# Mutating a nanobody against a phage head morphogenesis protein

An arginine on a strand marks this site on the target, a phage head morphogenesis domain-containing protein. Around it lie hydrophobic strand residues, a loop and stretches of helix. The binder was a 122-residue nanobody. All structures and binding effects described here were computed, and none was measured at the bench.

Target sequence: MAKKEIDSASIHANRMAKLNSASSSYGCRTLFMHLSALRPDTRTSHAARHGKLFTADQVREWYARDGNSEGCRCSLVEVLVDEQGVPLAPMLVERARQTFEKMKAKGLGDWTREL

Starting nanobody: QVQLQESGGGLVQAGGSLRLSCAASGNFFLPLEMGWYRQAPGKEREFVASINVFGETKYADSVKGRFTISRDNAKNTVYLQMNSLKPEDTAVYYCAVLELLYGRGFRKYLYWGQGTQVTVSS

Backbone model:
């Protein structure tokens, strides 16, 4: 059976559900890491968020403006952090950084020159 | 190699407003806390305001209710809205950023801007 492509509205609904179910156990706090697709057609404003950390409210506010939810294929990753905001699993953020630099070096989209 | 660029300083009459900005530029990084300090001639540098990655803010008593700090994590930029300015607010304002550096584990480093002059005339 062929897989059905998930549309932009469904992707956004899943994003919002993840924000509403944030975990808070074991003395950890939670932030959300933005992961952009980093394709040649990725909007520069979306690529700029790749690997950066946001509160749930910051994510809600950003997706509510400027059509940011429309056509967006970016994902959110829940990141457990300490009380100062330091990620408990630092390799998760380091991998995002490495991916960003690799895709930027390809030079295949406006965001690679603008960032 | 993080560089901090303050802007928005200047001369204003008492009761006026200014908005300071501090943009952190450089390669990919994670600022944990961003803030503002100030130093008047002949005085020690003093804390003004800070905001952490969770959006939690702190203010010096002398500026509470008049100054508002905010940040844009995607742009790595911190703002200070200064309202109801008084001559005693005259100082050089310095941006400060506590950065989480990658490498051999996480390390914290405190960066300072070069400062922007704010002058409030009576």
């Amino acid at each position: 059976m062929a897989k059905k492509e998930i549309d932009s509205a469904s992707i956004h609904a899943n994003r919002m559900a993840k924000l509403n179910s944030a975990s808070s156990s074991y003395g950890c706090r939670t932030l959300f890491m933005h992961l952009s697709a980093l394709r040649p057609d990725t909007r520069t404003s979306h690529a700029a968020r790749h690997g950066k950390l946001f509160t749930a409210d910051q994510v809600r506010e950003w997706y509510a403006r400027d059509g940011n939810s429309e056509g967006c294929r970016c994902s959110l990753v829940e990141v457990l952090v300490d009380e100062q905001g330091v990620p408990l699993a630092p390799m998760l953020v380091e991998r995002a950084r490495q991916t960003f630099e690799k895709m930027k070096a390809k030079g295949l989209g406006d965001w690679t020159r603008e960032l | 190699q993080v560089q901090l660029q303050e802007s928005g300083g200047g001369l204003v009459q008492a009761g006026g407003s200014l908005r300071l900005s501090c943009a952190a530029s450089g390669n990919f990084f994670l600022p944990l806390e961003m803030g503002w300090y100030r130093q008047a001639p002949g005085k020690e540098r003093e804390f003004v305001a800070s905001i952490n990655v969770f959006g939690e803010t702190k203010y010096a008593d002398s500026v509470k209710g008049r100054f508002t700090i905010s940040r844009d994590n995607a742009k790595n930029t911190v703002y200070l809205q200064m309202n109801s300015l008084k001559p005693e607010d005259t100082a050089v304002y310095y941006c400060a950023v506590l950065e989480l550096l990658y490498g051999r584990g996480f390390r914290k480093y405190l960066y300072w801007g070069q400062g922007t002059q704010v002058t409030v005339s009576s």

Numbering runs sequentially along each chain, without an antibody scheme. Mutations always refer to the binder, and each variant was compared with the parent sequence, meaning the best design up to that point.

## 1. V53->S

V53->S, in CDR2, was favored by the calculation. Valine had rested against target L31, whereas serine only grazed target L31, T55, Q84 and G85. Binder Y102 also traded target R97 for P90, and binder F106 lost target P87. A smaller side chain may have let CDR2 settle more comfortably between strand and loop. The mutation entered the parent sequence.

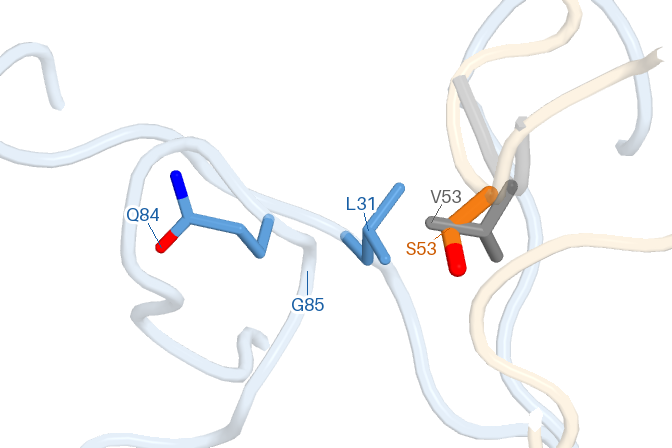
V53->S near target L31, Q84 and G85, with the old side chain gray, the new one orange and target residues blue. Dashes in these pictures mark polar contacts in a single prediction; the text follows the consensus of the predictions, so the two can differ.

## 2. Y102->F

Y102->F, in CDR3, was predicted to be neutral. Removing the hydroxyl cost a hydrogen bond to the backbone of target P90, but the ring stayed against target V93 and E94. That bond apparently added little, and the parent kept tyrosine.

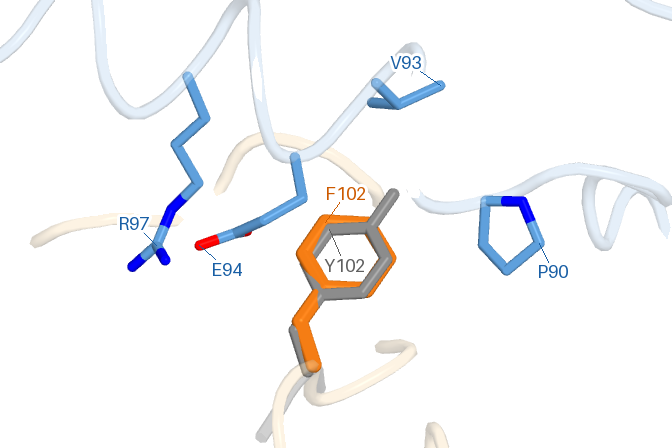
Y102->F with target P90, V93, E94 and R97.

## 3. E56->K

The calculation strongly disfavored E56->K in CDR2. Glutamate had formed a salt bridge with target R29, and with lysine the nanobody could not be placed reliably. The reversal probably turned an attraction into a repulsion between positive charges.

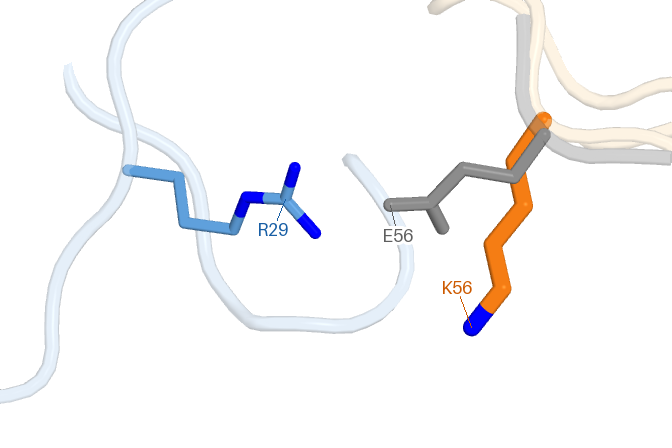
E56->K laid onto the parent's pose, beside target R29.

## 4. P31->I

P31->I, in CDR1, was predicted to be strongly deleterious. Neither residue touched the target consistently, yet the pose shifted. Binder L32 lost target V86 and binder F54 lost target V81 and E83, while binder F29 gained target L53. Proline restricts the backbone, so it may have held CDR1 in a shape that positioned the contacting residues.

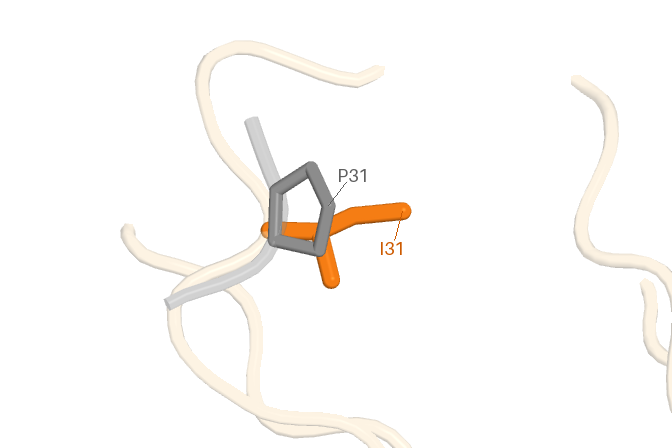
P31->I with the parent laid onto the new pose and no target residue close enough to draw.

## 5. E56->D

E56->D was strongly disfavored by the calculation. Aspartate preserved the negative charge that had paired with target R29, but no dependable binding mode emerged. It is one methylene shorter than glutamate, suggesting that the salt bridge needed reach as well as charge.

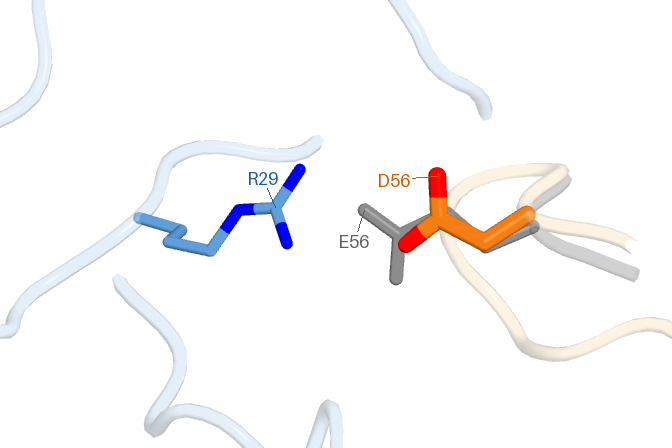
E56->D beside target R29.

## 6. F54->K

For F54->K, in CDR2, the predicted effect was severely deleterious. The phenyl ring had lain among target R29, L31, V81, E83 and G85, and the lysine variant found no trustworthy pose. A flexible, charged chain was probably a poor replacement on this partly hydrophobic surface, especially next to an arginine.

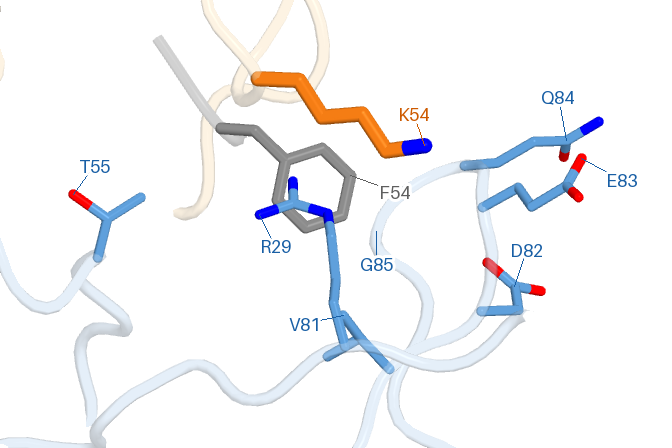
F54->K with target R29, T55 and the stretch from V81 to G85.

## 7. L30->F + L32->H + S53->T

The combination L30->F + L32->H + S53->T was heavily disfavored by the calculation. In CDR1, L30 had contacted target L53 and P87, and L32 had contacted target G85 and V86. In CDR2, S53 had sat lightly against the target. With all three enlarged, the placement became uncertain. Crowding was plausible, but no single mutation could be blamed.

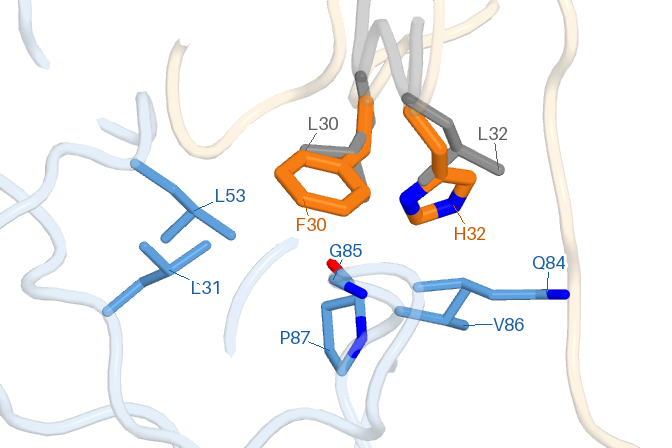
L30->F and L32->H with target L31, L53 and Q84 to P87.

## 8. L32->W

L32->W alone was predicted to be strongly deleterious. Leucine had fitted against target G85 and V86. Tryptophan instead met target L31, Q84 and G85, with the nanobody in a different pose. The indole was likely too bulky for the original arrangement against the loop.

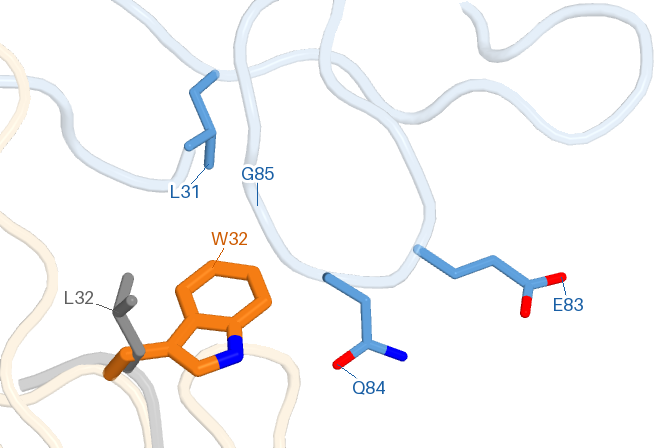
L32->W near target L31, E83, Q84 and G85, with the parent laid onto the new pose.

## 9. F28->L + T57->I + L110->E

The calculation favored F28->L + T57->I + L110->E, which touched CDR1, CDR2 and CDR3 respectively. F28 had contacted target G51 and R97, but leucine made no lasting contact, and positions 57 and 110 made none before or after. Binder Y102 also lost target P90. The contacts did not explain the gain, and the credit could not be divided. All three mutations joined the parent sequence.

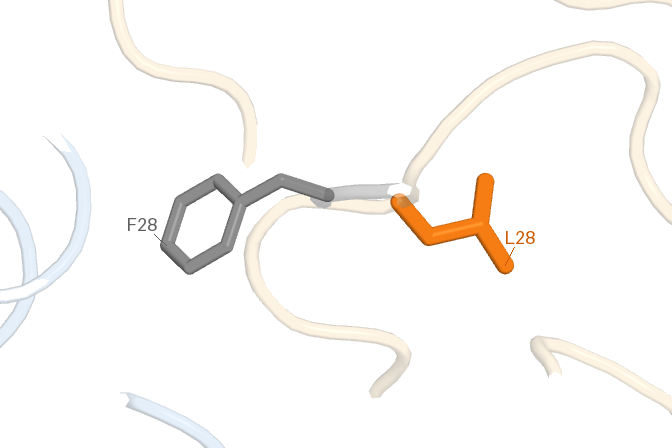
F28->L with the parent laid onto the new pose and no target residue within drawing range.

## 10. S53->W

S53->W was predicted to be highly deleterious. Serine had just brushed target L31, T55, Q84 and G85, and tryptophan left the complex without a credible pose. The space between strand and loop probably could not hold so large a ring.

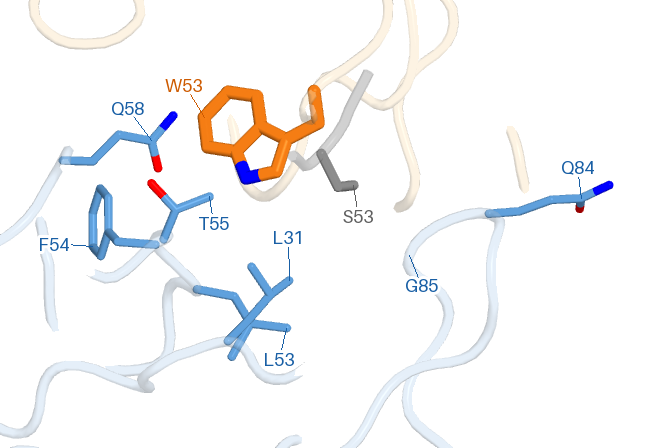
S53->W with target L31, L53, F54, T55, Q58, Q84 and G85.

## 11. F106->Y

The calculation was indifferent to F106->Y in CDR3. Phenylalanine had contacted target P90 and M91, while tyrosine contacted target V86 and P90, and binder Y102 regained target P90. Either ring seemed able to cover this hydrophobic patch. The parent sequence was unchanged.

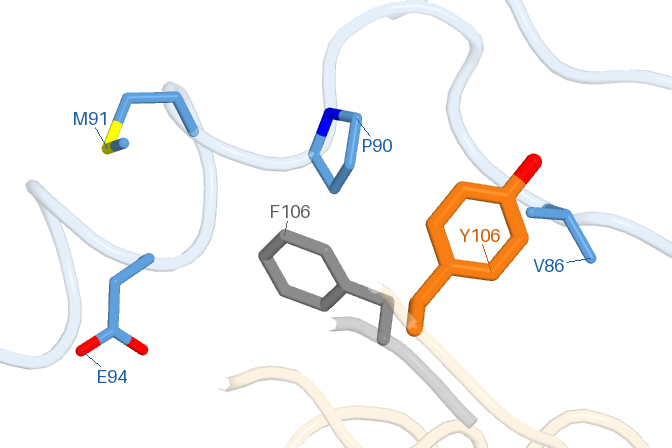
F106->Y with target V86, P90, M91 and E94.

## 12. L32->Y

L32->Y was sharply disfavored by the calculation. Tyrosine gave up leucine's contacts with target G85 and V86 and only skimmed target Q84. Binder F54 also lost target E83, and binder A74 lost target A48. As with tryptophan, a large aromatic ring appeared unable to fit where leucine had.

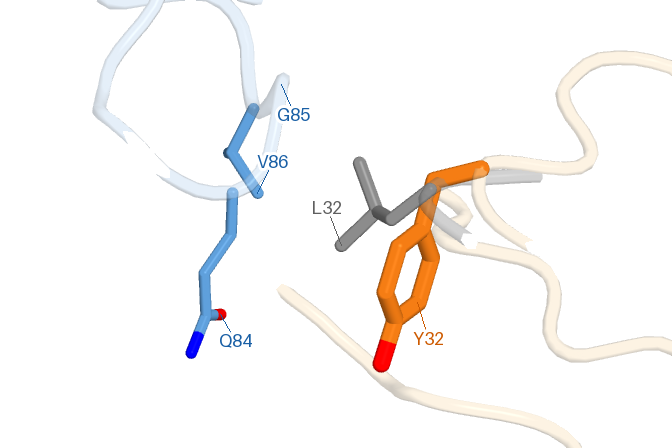
L32->Y with target Q84, G85 and V86.

## 13. E99->D

E99->D, in CDR3, was predicted to be beneficial. Neither acid held a contact with the target, but binder F29 and Y102 both gained target P90, and binder F106 gained target V86. Binder L30 lost target V93. The shorter side chain may have acted indirectly, by adjusting how the loops sat. The mutation was carried into the parent sequence.

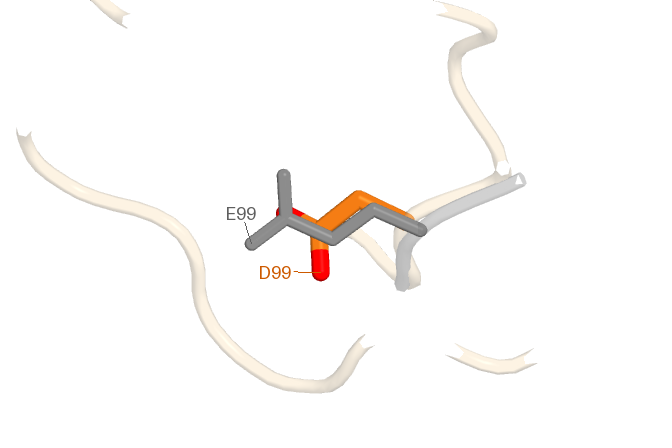
E99->D, with no target residue near enough to draw.

## 14. S53->L

The calculation disfavored S53->L. Leucine pressed against target L31 and T55, which serine had only grazed. Binder L30, N73 and Y102 gained target L31, Q58 and R97 respectively, but binder F29 lost target P90, V93 and E94. Filling the space at position 53 seemed to come at the expense of CDR1's hold on the helix.

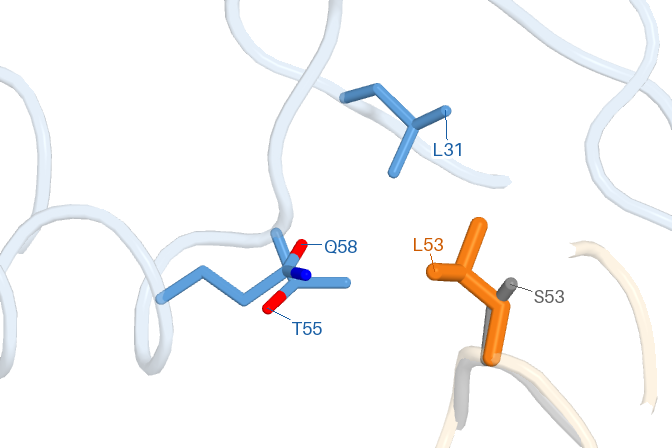
S53->L near target L31, T55 and Q58, with the parent laid onto the new pose.

## 15. F54->N

A strongly deleterious effect was predicted for F54->N. Asparagine stayed against target R29 and hydrogen-bonded to the backbone of target E83, but lost the ring's contacts with target L31, V81 and G85. Binder F29 also lost target P90. Together with the lysine result, this suggested that polar groups could not substitute for a broad hydrophobic face.

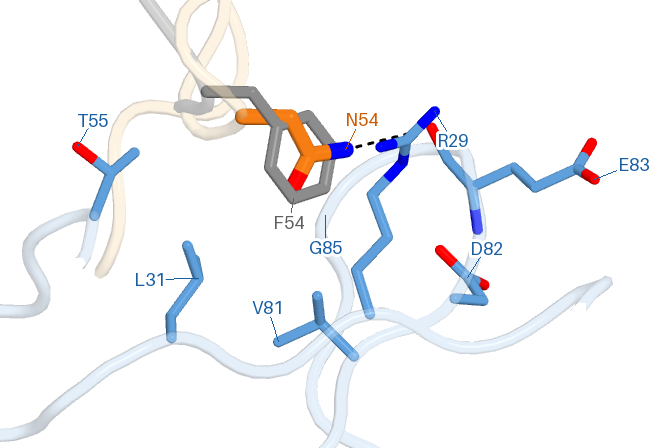
F54->N with target R29, L31, T55, V81, D82, E83 and G85.

## 16. K108->N

K108->N, in CDR3, was strongly disfavored by the calculation. Lysine had hydrogen-bonded to target Q84, and the asparagine variant had no well-defined pose. Asparagine can also donate hydrogen bonds, so the missing length or positive charge may have been responsible.

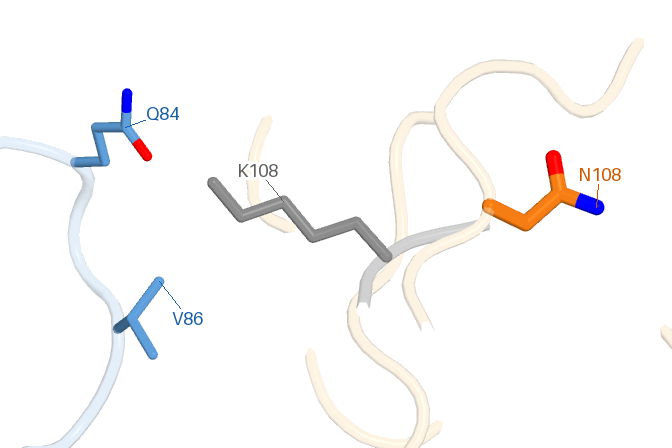
K108->N with target Q84 and V86.

## 17. S53->D

S53->D was predicted to be strongly deleterious. Serine had lain lightly against target L31, T55 and G85, whereas aspartate yielded no convincing complex. Although small, a carboxylate is costly to remove from water. With the valine, leucine and tryptophan results, this pointed to a preference for a side chain both small and uncharged.

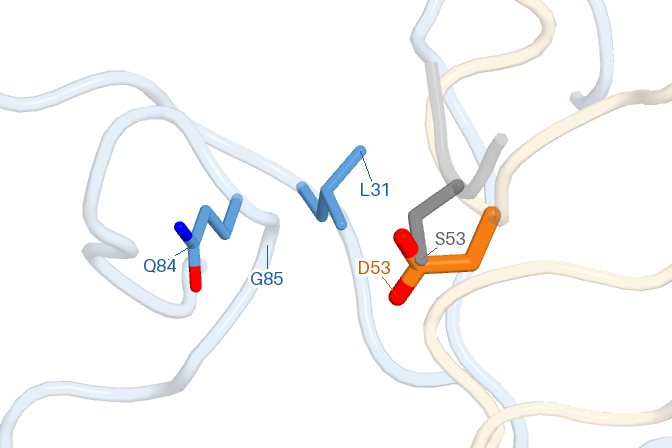
S53->D laid onto the parent's pose, near target L31, Q84 and G85.

## 18. E56->Y

The calculation heavily disfavored E56->Y. The salt bridge to target R29 was removed, and the binding mode became unresolved. Aromatic rings can stack on arginine, but tyrosine, like lysine and aspartate, apparently could not replace a negative charge held at glutamate's reach.

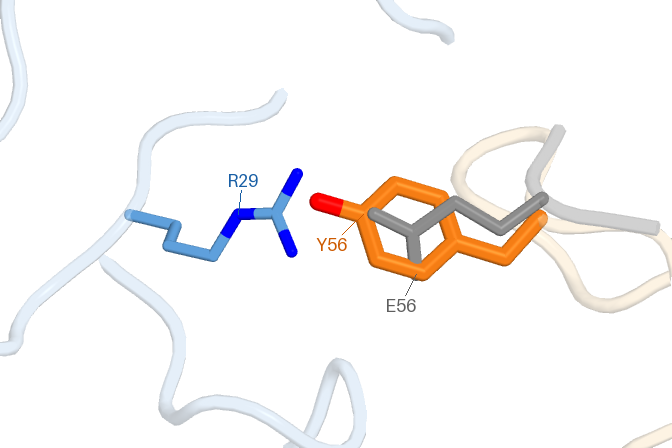
E56->Y laid onto the parent's pose, beside target R29.

## The final design and the target's preferences

The best design overall was variant 13, carrying F28->L + V53->S + T57->I + E99->D + L110->E. The calculation favored it strongly over the starting nanobody and modelled its interface with confidence.

Final nanobody: QVQLQESGGGLVQAGGSLRLSCAASGNLFLPLEMGWYRQAPGKEREFVASINSFGEIKYADSVKGRFTISRDNAKNTVYLQMNSLKPEDTAVYYCAVLDLLYGRGFRKYEYWGQGTQVTVSS

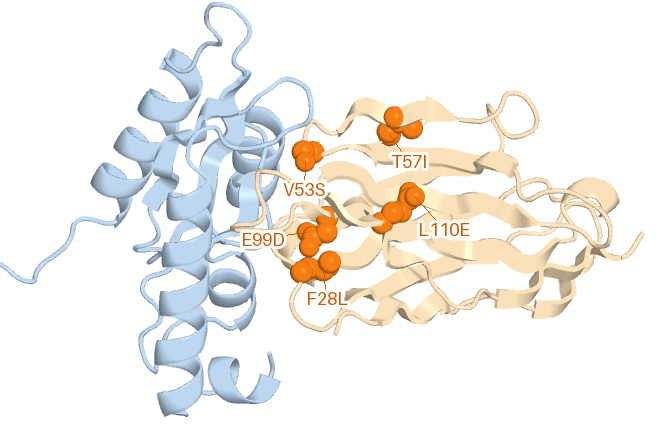
The whole final complex, with the target pale blue, the binder pale orange and side chains that differ from the start as orange spheres.

The predictions favored a CDR2 with glutamate at 56 to pair with target R29, phenylalanine at 54 to cover target L31 and V81, and a small, uncharged serine at 53. Along the target loop, they favored binder L32 against G85 and V86, and binder K108 hydrogen-bonded to Q84. Binder P31 appeared to support this arrangement indirectly.

The helix around target P90 was met by aromatic binder residues F29, Y102 and F106, and either phenylalanine or tyrosine served at 102 and 106. Binder L30 and L100 added hydrophobic contacts, and framework N73 and A74 hydrogen-bonded to target K52 and L53, though none of these four was varied alone. Away from direct contact, aspartate was preferred to glutamate at 99.

The predictions argued against large aromatics at binder position 32, bulk or negative charge at 53, polar replacements at 54, and giving up P31, E56 or K108. At position 56, even the same charge on a shorter side chain was disfavored.